Interviewer: The target is acyl-CoA thioesterase: MTAEAPTAPALSHGRLVPVTVHFDDLDALGLLHNARYPVMVERAWTELWAGHGVRFEGDWEAAGDACNAVRELTIGYEAPVTRPGAYAVHLWLDRLGTTGLTYGFRFCSADGATTYARGTRVLVRLDARTLRPAPWSEAFRTAGRALLRPAD

The starting nanobody, numbered sequentially along its chain, is: QVQLQESGGGLVQAGGSLRLSCTASGRTFSIYTMGWFRQAPGKEREFVATVSRNGSKTDYADSVKGRFTISRDNAKNTVYLQMNSLKPEDTAVYYCAAFQLLGGSFTIDELYWGQGTQVTVSS

Modelled complex:
């Protein structure tokens, strides 16, 4: 056969962040446990932002844009993950406000073609000193605008 | 869920010392980063100190560095704040906080507060 293998769909928005499912991430039924998805999504989110200079380590008072609270997590499971290996988290922003944001995520195959789970997370930026809502920095907002999903 | 109860507050003269304790019940204490915040009359609550889950990393507000020490004993489900060289401006209600953090980040998934304990430093 001379036909080329199908290519992965190009992303219309956001970024794919590689993640790995290890054998011990699977439960006794051979499935990736539903409780692991939010953790893997958070790890992918923090890796994405580390590439934009957001520090997730360091002094508490200096946490800056990394200091935030989760207001909402919504996750829908569409197909089981039954094998260890390379996967990805597709991340984008649905909304970027002054003190809050909503990001979307899709846990998918490494090439982005197959969706296993999807959802959203709502974050509120906090001042680490007071734990009250505070504005995202201008640098964060600039990087975040590049991740916004185009308006419908 | 976790419930937090502070103790050890009281009246002390300037230059003196107090040790605050905060005991947790409910869920496993060792999964929480612990902190102390304080609120003086007429002011916003402000950060004092934090300690990581295993006790290896601490952080302090500049106003208390060198005078206060946060520590934890996971076997006793307790976090401590040793306060030395106390000043009248340290007068406040001190609150214990427990943070469930996501993925080792500063992203707070759950936050619990104690009821507070009064510290009064007289001149």
């Amino acid at each position: 056969m001379t036909a080329e293998a199908p290519t992965a769909p190009a992303l219309s928005h956001g970024r794919l962040v590689p993640v790995t499912v290890h054998f011990d991430d699977l439960d006794a039924l051979g499935l990736l446990h539903n409780a692991r998805y939010p953790v893997m999504v958070e790890r992918a989110w923090t890796e994405l932002w580390a590439g934009h200079g957001v520090r997730f380590e360091g002094d508490w008072e200096a946490a800056g844009d990394a200091c935030n609270a989760v207001r909402e997590l919504t996750i829908g499971y569409e197909a089981p993950v039954t094998r260890p290996g390379a996967y990805a988290v597709h991340l984008w922003l649905d909304r970027l406000g002054t003190t809050g944001l909503t990001y979307g995520f899709r846990f998918c195959s490494a090439d982005g073609a197959t969706t296993y789970a999807r959802g959203t997370r709502v974050l509120v930026r906090l001042d680490a000193r007071t734990l009250r809502p505070a504005p995202w920095s201008e640098a964060f907002r600039t990087a975040g605008r590049a991740l916004l999903r185009p308006a419908d | 869920q976790v419930q937090l109860q502070e103790s050890g507050g009281g009246l002390v003269q300037a230059g003196g010392s107090l040790r605050l304790s905060c005991t947790a019940s409910g869920r496993t204490f060792s999964i929480y980063t612990m902190g102390w915040f304080r609120q003086a009359p007429g002011k916003e609550r402000e950060f004092v100190a934090t300690v990581s889950r295993n006790g290896s990393k601490t952080d302090y507000a500049d106003s208390v560095k060198g005078r206060f020490t946060i520590s934890r004993d996971n076997a006793k489900n307790t976090v401590y704040l040793q306060m030395n060289s106390l000043k009248p401006e340290d007068t406040a209600v001190y609150y214990c906080a427990a943070f469930q953090l996501l993925g080792g980040s500063f992203t707070i998934d759950e936050l619990y507060w104690g009821q507070g304990t009064q510290v009064t430093v007289s001149s």

Designer: All the structures and binding effects discussed here are computed, and none is measured.

Interviewer: What does D59→H do? In the binder's CDR2, this aspartate hydrogen-bonds to the backbone of target W60 but sits near the target's own negatively charged D59.

Designer: Predicted affinity is lower, so the starting design remains the current lead. Histidine removes the charge conflict but bonds to the backbone of target G58 instead, and binder K57 loses its hold on G58. The original bonds may be worth more than the relief from repulsion.

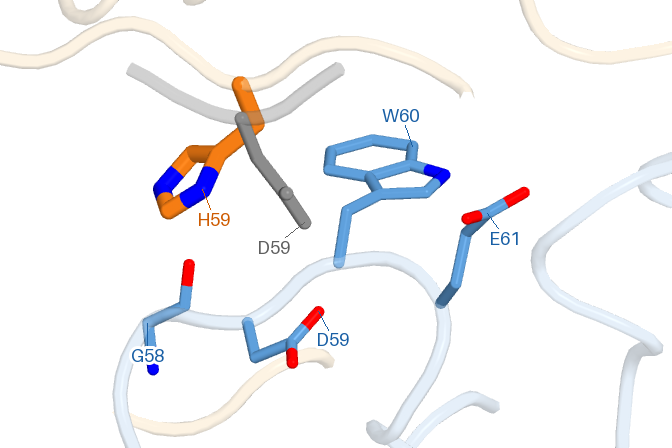
D59→H beside target G58, D59 and W60, with the old side chain gray, the new one orange and target residues blue. In every panel, a dashed line is a polar contact in that particular model; the description keeps to bonds found in a majority of the models.

Interviewer: And S105→N/L111→F in CDR3? The serine hydrogen-bonds to target E42 and touches F56, while the leucine rests against target L131.

Designer: The modelled interaction gets much weaker. No reliable placement of the binder emerges, so contacts cannot explain the loss or separate the two changes.

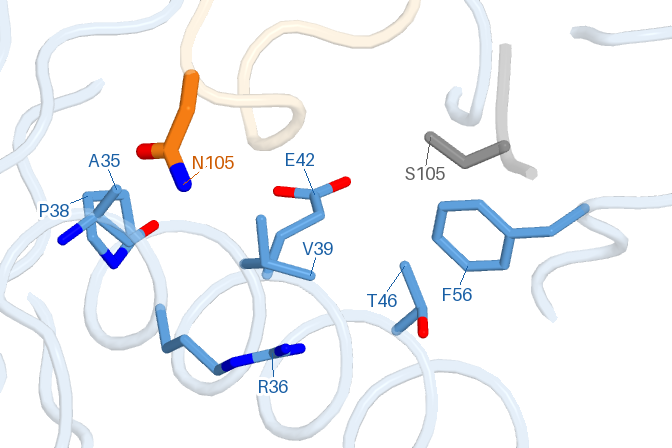
S105→N overlaid on the earlier pose, near target E42, T46 and F56.

Interviewer: What about F99→M/L102→R, also in CDR3? The phenylalanine lies against target W60 and L131, and the leucine against target E42.

Designer: Predicted affinity is far lower. Arginine could in principle pair with that glutamate, but the complex is too uncertain to show what either new side chain does.

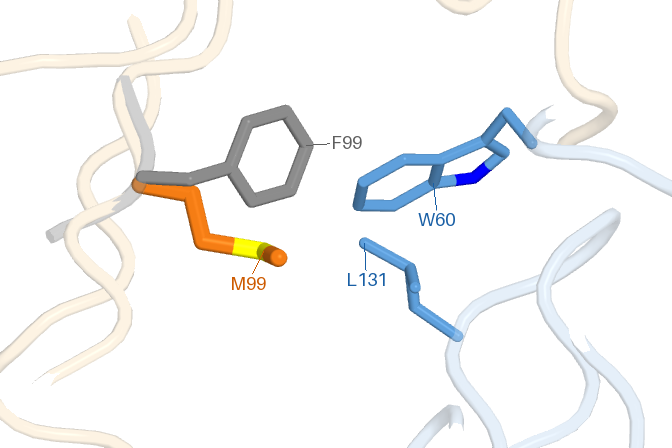
F99→M overlaid on the earlier pose, with target W60 and L131.

Interviewer: How does F106→G/D109→T fare? In CDR3, the ring contacts target F56, E57, W60, A63 and A66, while the aspartate only grazes target V70.

Designer: The modelled interface improves, and this design becomes the current lead. Glycine merely brushes target F56, A66, C67 and N68, and threonine still grazes V70, so the contacts offer no clear explanation. Removing a negative charge near a fairly acidic surface might help, but neither change is isolated here.

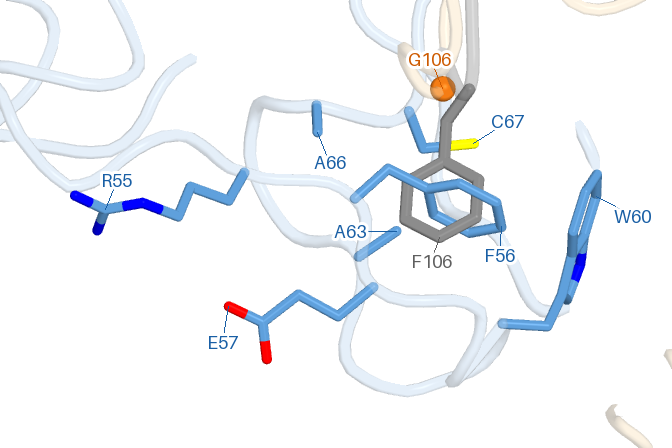
F106→G among target F56, W60, A63 and A66.

Interviewer: What happens with S105→N alone? In the current lead, this serine has only faint contact with target E42, T46 and F56.

Designer: The modelled interaction weakens sharply. Asparagine touches and hydrogen-bonds to target T46, but the binder shifts position. Making room for it probably disturbs the wider fit in this version of the loop.

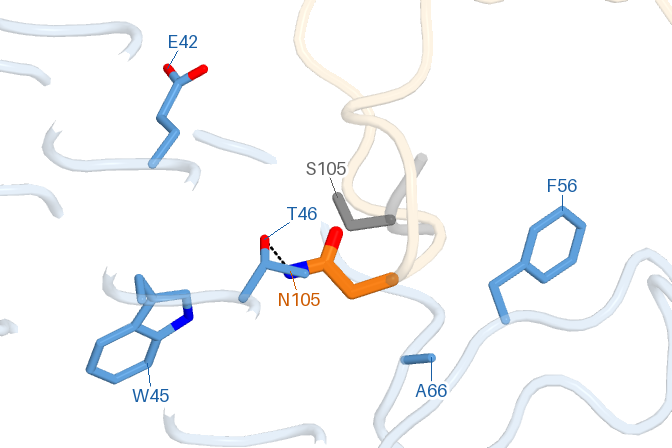
S105→N with target E42, T46 and F56.

Interviewer: Consider D59→E/T109→E. The CDR2 aspartate now bonds to the backbone of target W60 and E61, and the CDR3 threonine skims target V70.

Designer: That design has much lower predicted affinity. Binder E59 loses those bonds and sits near the like charge of target D59, while binder E109 still only skims V70. Lost bonding and added negative charge could both contribute.

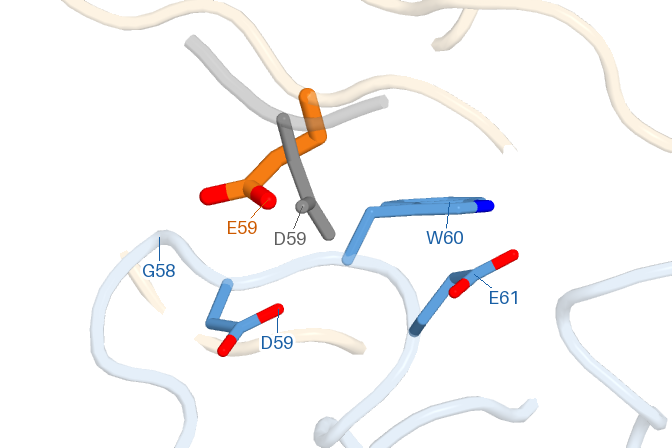
D59→E beside target D59, W60 and E61.

Interviewer: What comes of K57→R/L101→Y? The CDR2 lysine leans on target G58, and the CDR3 leucine just reaches target F56 and W60.

Designer: The modelled interface deteriorates badly, leaving no dependable bound arrangement. The larger side chains may crowd this target loop, though there are no trustworthy contacts to confirm it.

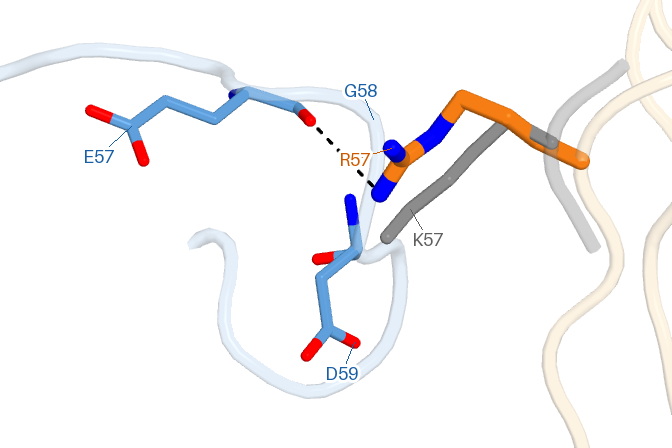
K57→R near target E57, G58 and D59.

Interviewer: And T50→Y/L101→M? The CDR2 threonine touches target W60, and the leucine has that same light contact with F56 and W60.

Designer: Predicted affinity is higher, and both changes join the current lead. Tyrosine spreads across target F56, G58 and W60 and hydrogen-bonds to the G58 backbone. Flexible methionine settles against F56 and W60. Together they seem to cover this aromatic patch more fully, although binder D59 loses its bond to target E61.

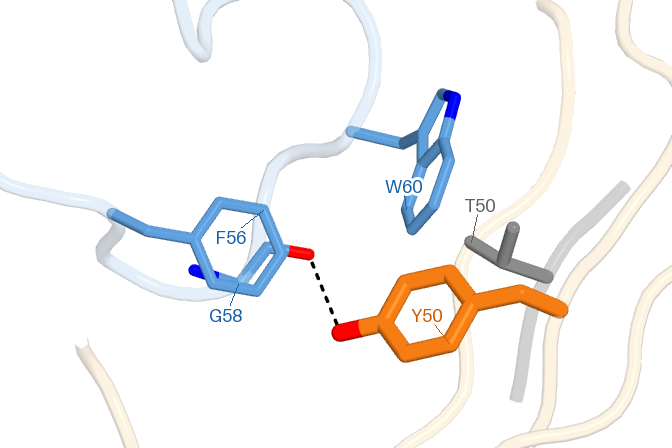
T50→Y with target F56, G58 and W60.

Interviewer: What does S105→D do? Here the CDR3 serine hydrogen-bonds to target E42 and rests on T46.

Designer: The modelled interaction gets weaker. Aspartate gives up both contacts and only brushes target F56. A likely reason is that its negative charge is unwelcome beside E42.

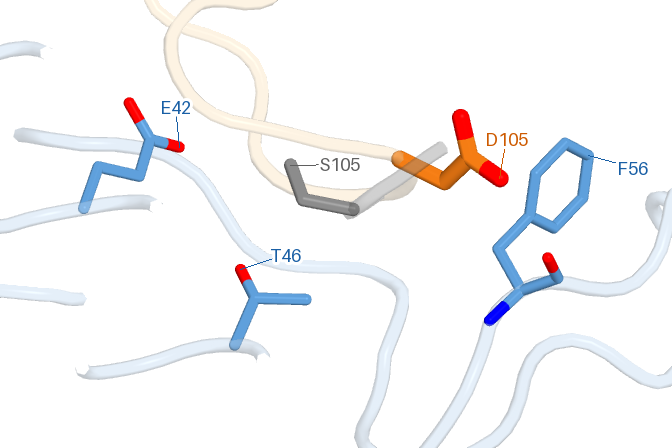
S105→D near target E42, T46 and F56.

Interviewer: How about G106→F, restoring the original CDR3 residue? The glycine hardly engages target F56, A66, C67 and N68.

Designer: The modelled interaction gets stronger, making this the current lead. The ring nestles among target F56, W60, A63, C67 and A128, and the residue's backbone bonds to that of target N68. Filling this largely nonpolar hollow probably supplies the gain. It also hints that D109→T drove the earlier paired improvement, though the surroundings have since changed.

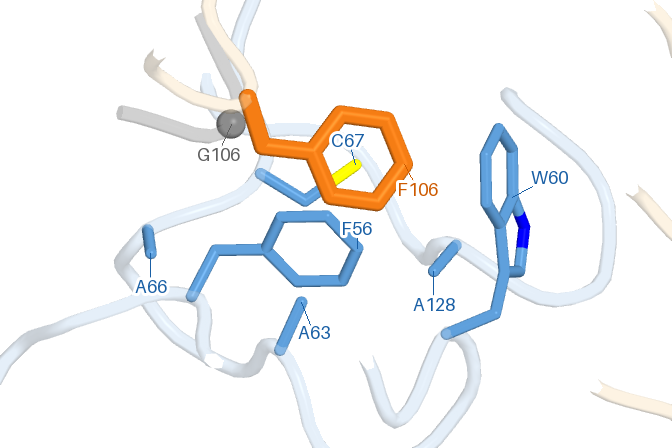
G106→F among target F56, W60, A63, C67 and A128.

Interviewer: What follows from Y50→N/L102→M? The CDR2 tyrosine covers target F56, G58 and W60, and the CDR3 leucine touches target E42.

Designer: Predicted affinity falls steeply. Asparagine keeps only the W60 contact and has no bond to G58, while methionine reaches target V39 as well as E42. Losing the tyrosine's coverage is the plausible cost, but this pair cannot establish that.

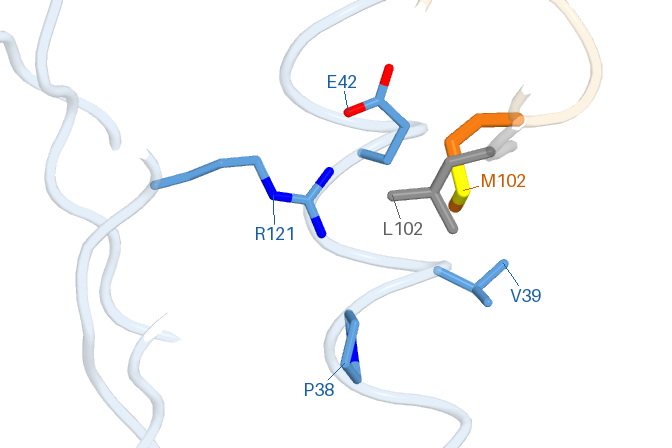
L102→M beside target V39 and E42.

Interviewer: And Y50→T/S105→G? That replaces the same tyrosine, along with the CDR3 serine that hydrogen-bonds to target E42.

Designer: The modelled interface deteriorates greatly. Threonine touches only target W60, and glycine just grazes target F56, without the E42 bond. Either loss could matter, judging from this design alone.

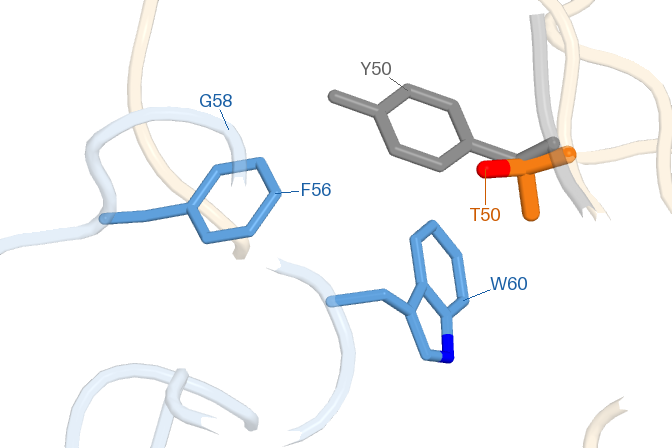
Y50→T with target F56, G58 and W60.

Interviewer: What about S105→G by itself, taking away the hydroxyl that bonds to target E42?

Designer: Predicted affinity is about the same, and the current lead stays. Glycine makes only a glancing contact with target T46, so the serine's bond appears dispensable. That points to Y50→T as the main cause of the previous drop.

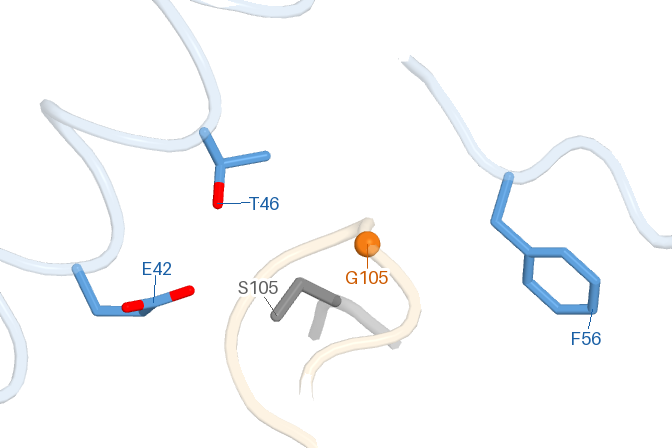
S105→G near target E42, T46 and F56.

Interviewer: How does T107→H/I108→W turn out? In CDR3, the threonine hydrogen-bonds to target E42 and N68. The isoleucine touches target A69 and pairs its backbone with those of N68 and V70.

Designer: The modelled interaction is far weaker. Histidine loses the threonine's bonds. Tryptophan reaches target A69, R71 and L126 but loses the backbone pairing, and binder F106 now bonds to target V70 while leaving F56 and A63. The bulkier pair seems to pull the loop out of register with the target strand.

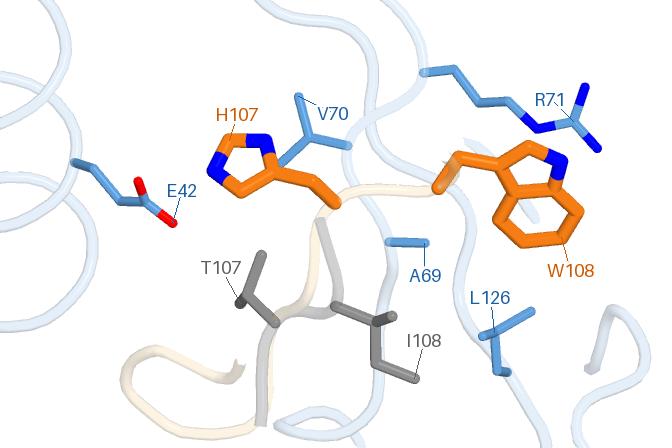
T107→H/I108→W near target E42, A69, V70, R71 and L126, with the old binder overlaid on the new pose.

Interviewer: Take S105→N/F106→I. The serine bonds to target E42, and the ring occupies the hollow by target F56 and W60. What happens?

Designer: The modelled interaction holds roughly level, so the current lead is kept. Isoleucine contacts target F56, W60, A63 and C67, with backbone bonds to A66 and N68. Asparagine bonds to the backbone of target F56. A branched hydrophobic residue can apparently serve here, and the effect of asparagine seems to depend on its neighbours.

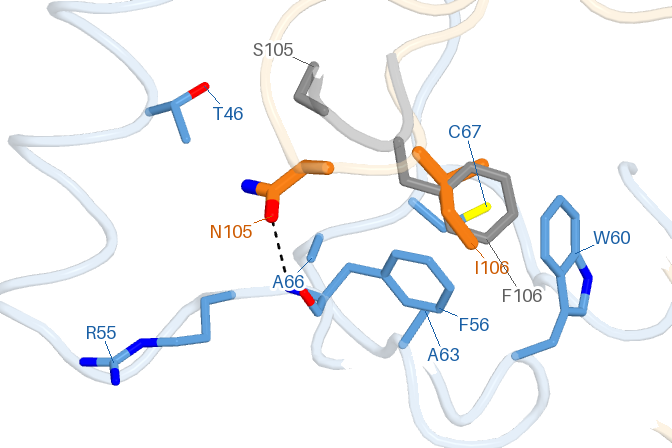
S105→N/F106→I among target F56, W60, A63, A66 and C67.

Interviewer: What does N54→D do, at a CDR2 position with no consistent target contact?

Designer: Predicted affinity is essentially unchanged, and the change is not carried forward. Aspartate finds no steady partner either, so its charge is probably too distant to matter much.

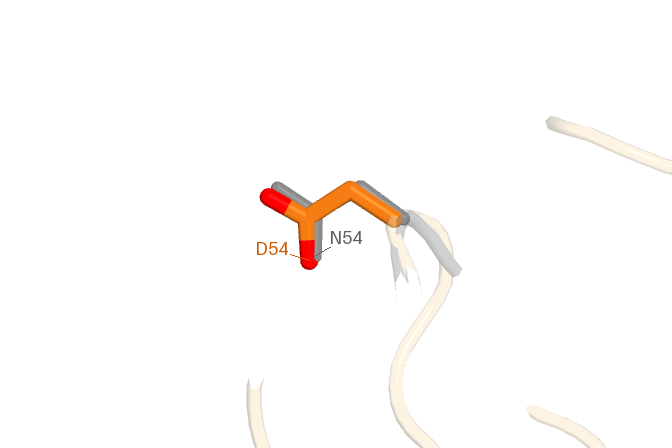
N54→D, with no target residue near enough to be drawn.

Interviewer: And F106→A/L111→F in CDR3? The ring sits against target F56, W60 and their neighbours, while the leucine now only grazes target L131.

Designer: The modelled interface deteriorates severely, with no credible placement from which to read contacts. Alanine would leave the hollow underfilled, yet glycine there still allowed a defined complex. Both designs containing L111→F lack one, which casts suspicion on that change without isolating it.

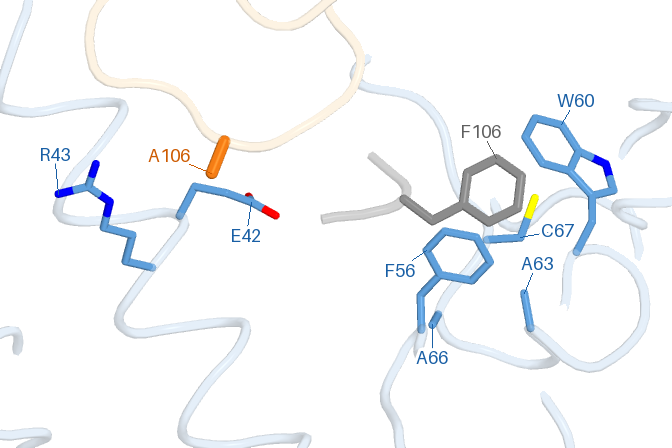
F106→A overlaid on the earlier pose, with target F56, W60, A63 and C67.

Interviewer: Which design comes out best overall?

Designer: The one carrying T50→Y/L101→M/D109→T, with binder F106 restored. Its predicted affinity is far higher than the starting design's, and its interface is modelled with confidence: QVQLQESGGGLVQAGGSLRLSCTASGRTFSIYTMGWFRQAPGKEREFVAYVSRNGSKTDYADSVKGRFTISRDNAKNTVYLQMNSLKPEDTAVYYCAAFQMLGGSFTITELYWGQGTQVTVSS

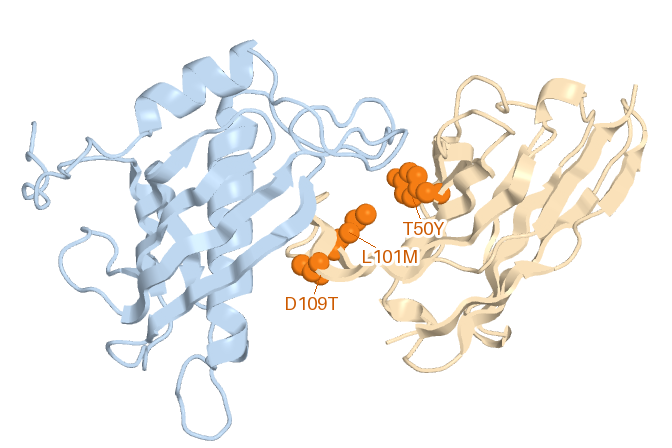
The whole final complex, with the target pale blue, the binder pale orange and the side chains of T50→Y/L101→M/D109→T as orange spheres.

Interviewer: So what does this target want from a binder?

Designer: The predictions favor generous hydrophobic coverage of target F56 and W60. On the binder, that means tyrosine at 50, whose hydroxyl can also reach the target backbone, and phenylalanine or perhaps isoleucine at 106. Binder M101 and a neutral T109 accompany gains, though neither is examined alone.

They also favor keeping binder T107 and I108, a small hydrogen-bonding residue and a branched hydrophobic one, aligned with the target strand from N68 to V70. Binder D59 fares better than its replacements despite the nearby like charge, and binder F99 bridges target W60 and L131. The framework, which is never varied, sets F37 and W113 against target L131, F47 against target W60, and E44 and E46 in salt bridges with target R132 and R129.

The predictions argue against shrinking binder position 50, enlarging 107 and 108 together, placing an acid at 105 near target E42, and possibly putting phenylalanine at 111. Serine or glycine suits 105, while asparagine is tolerated only in the design that also has I106.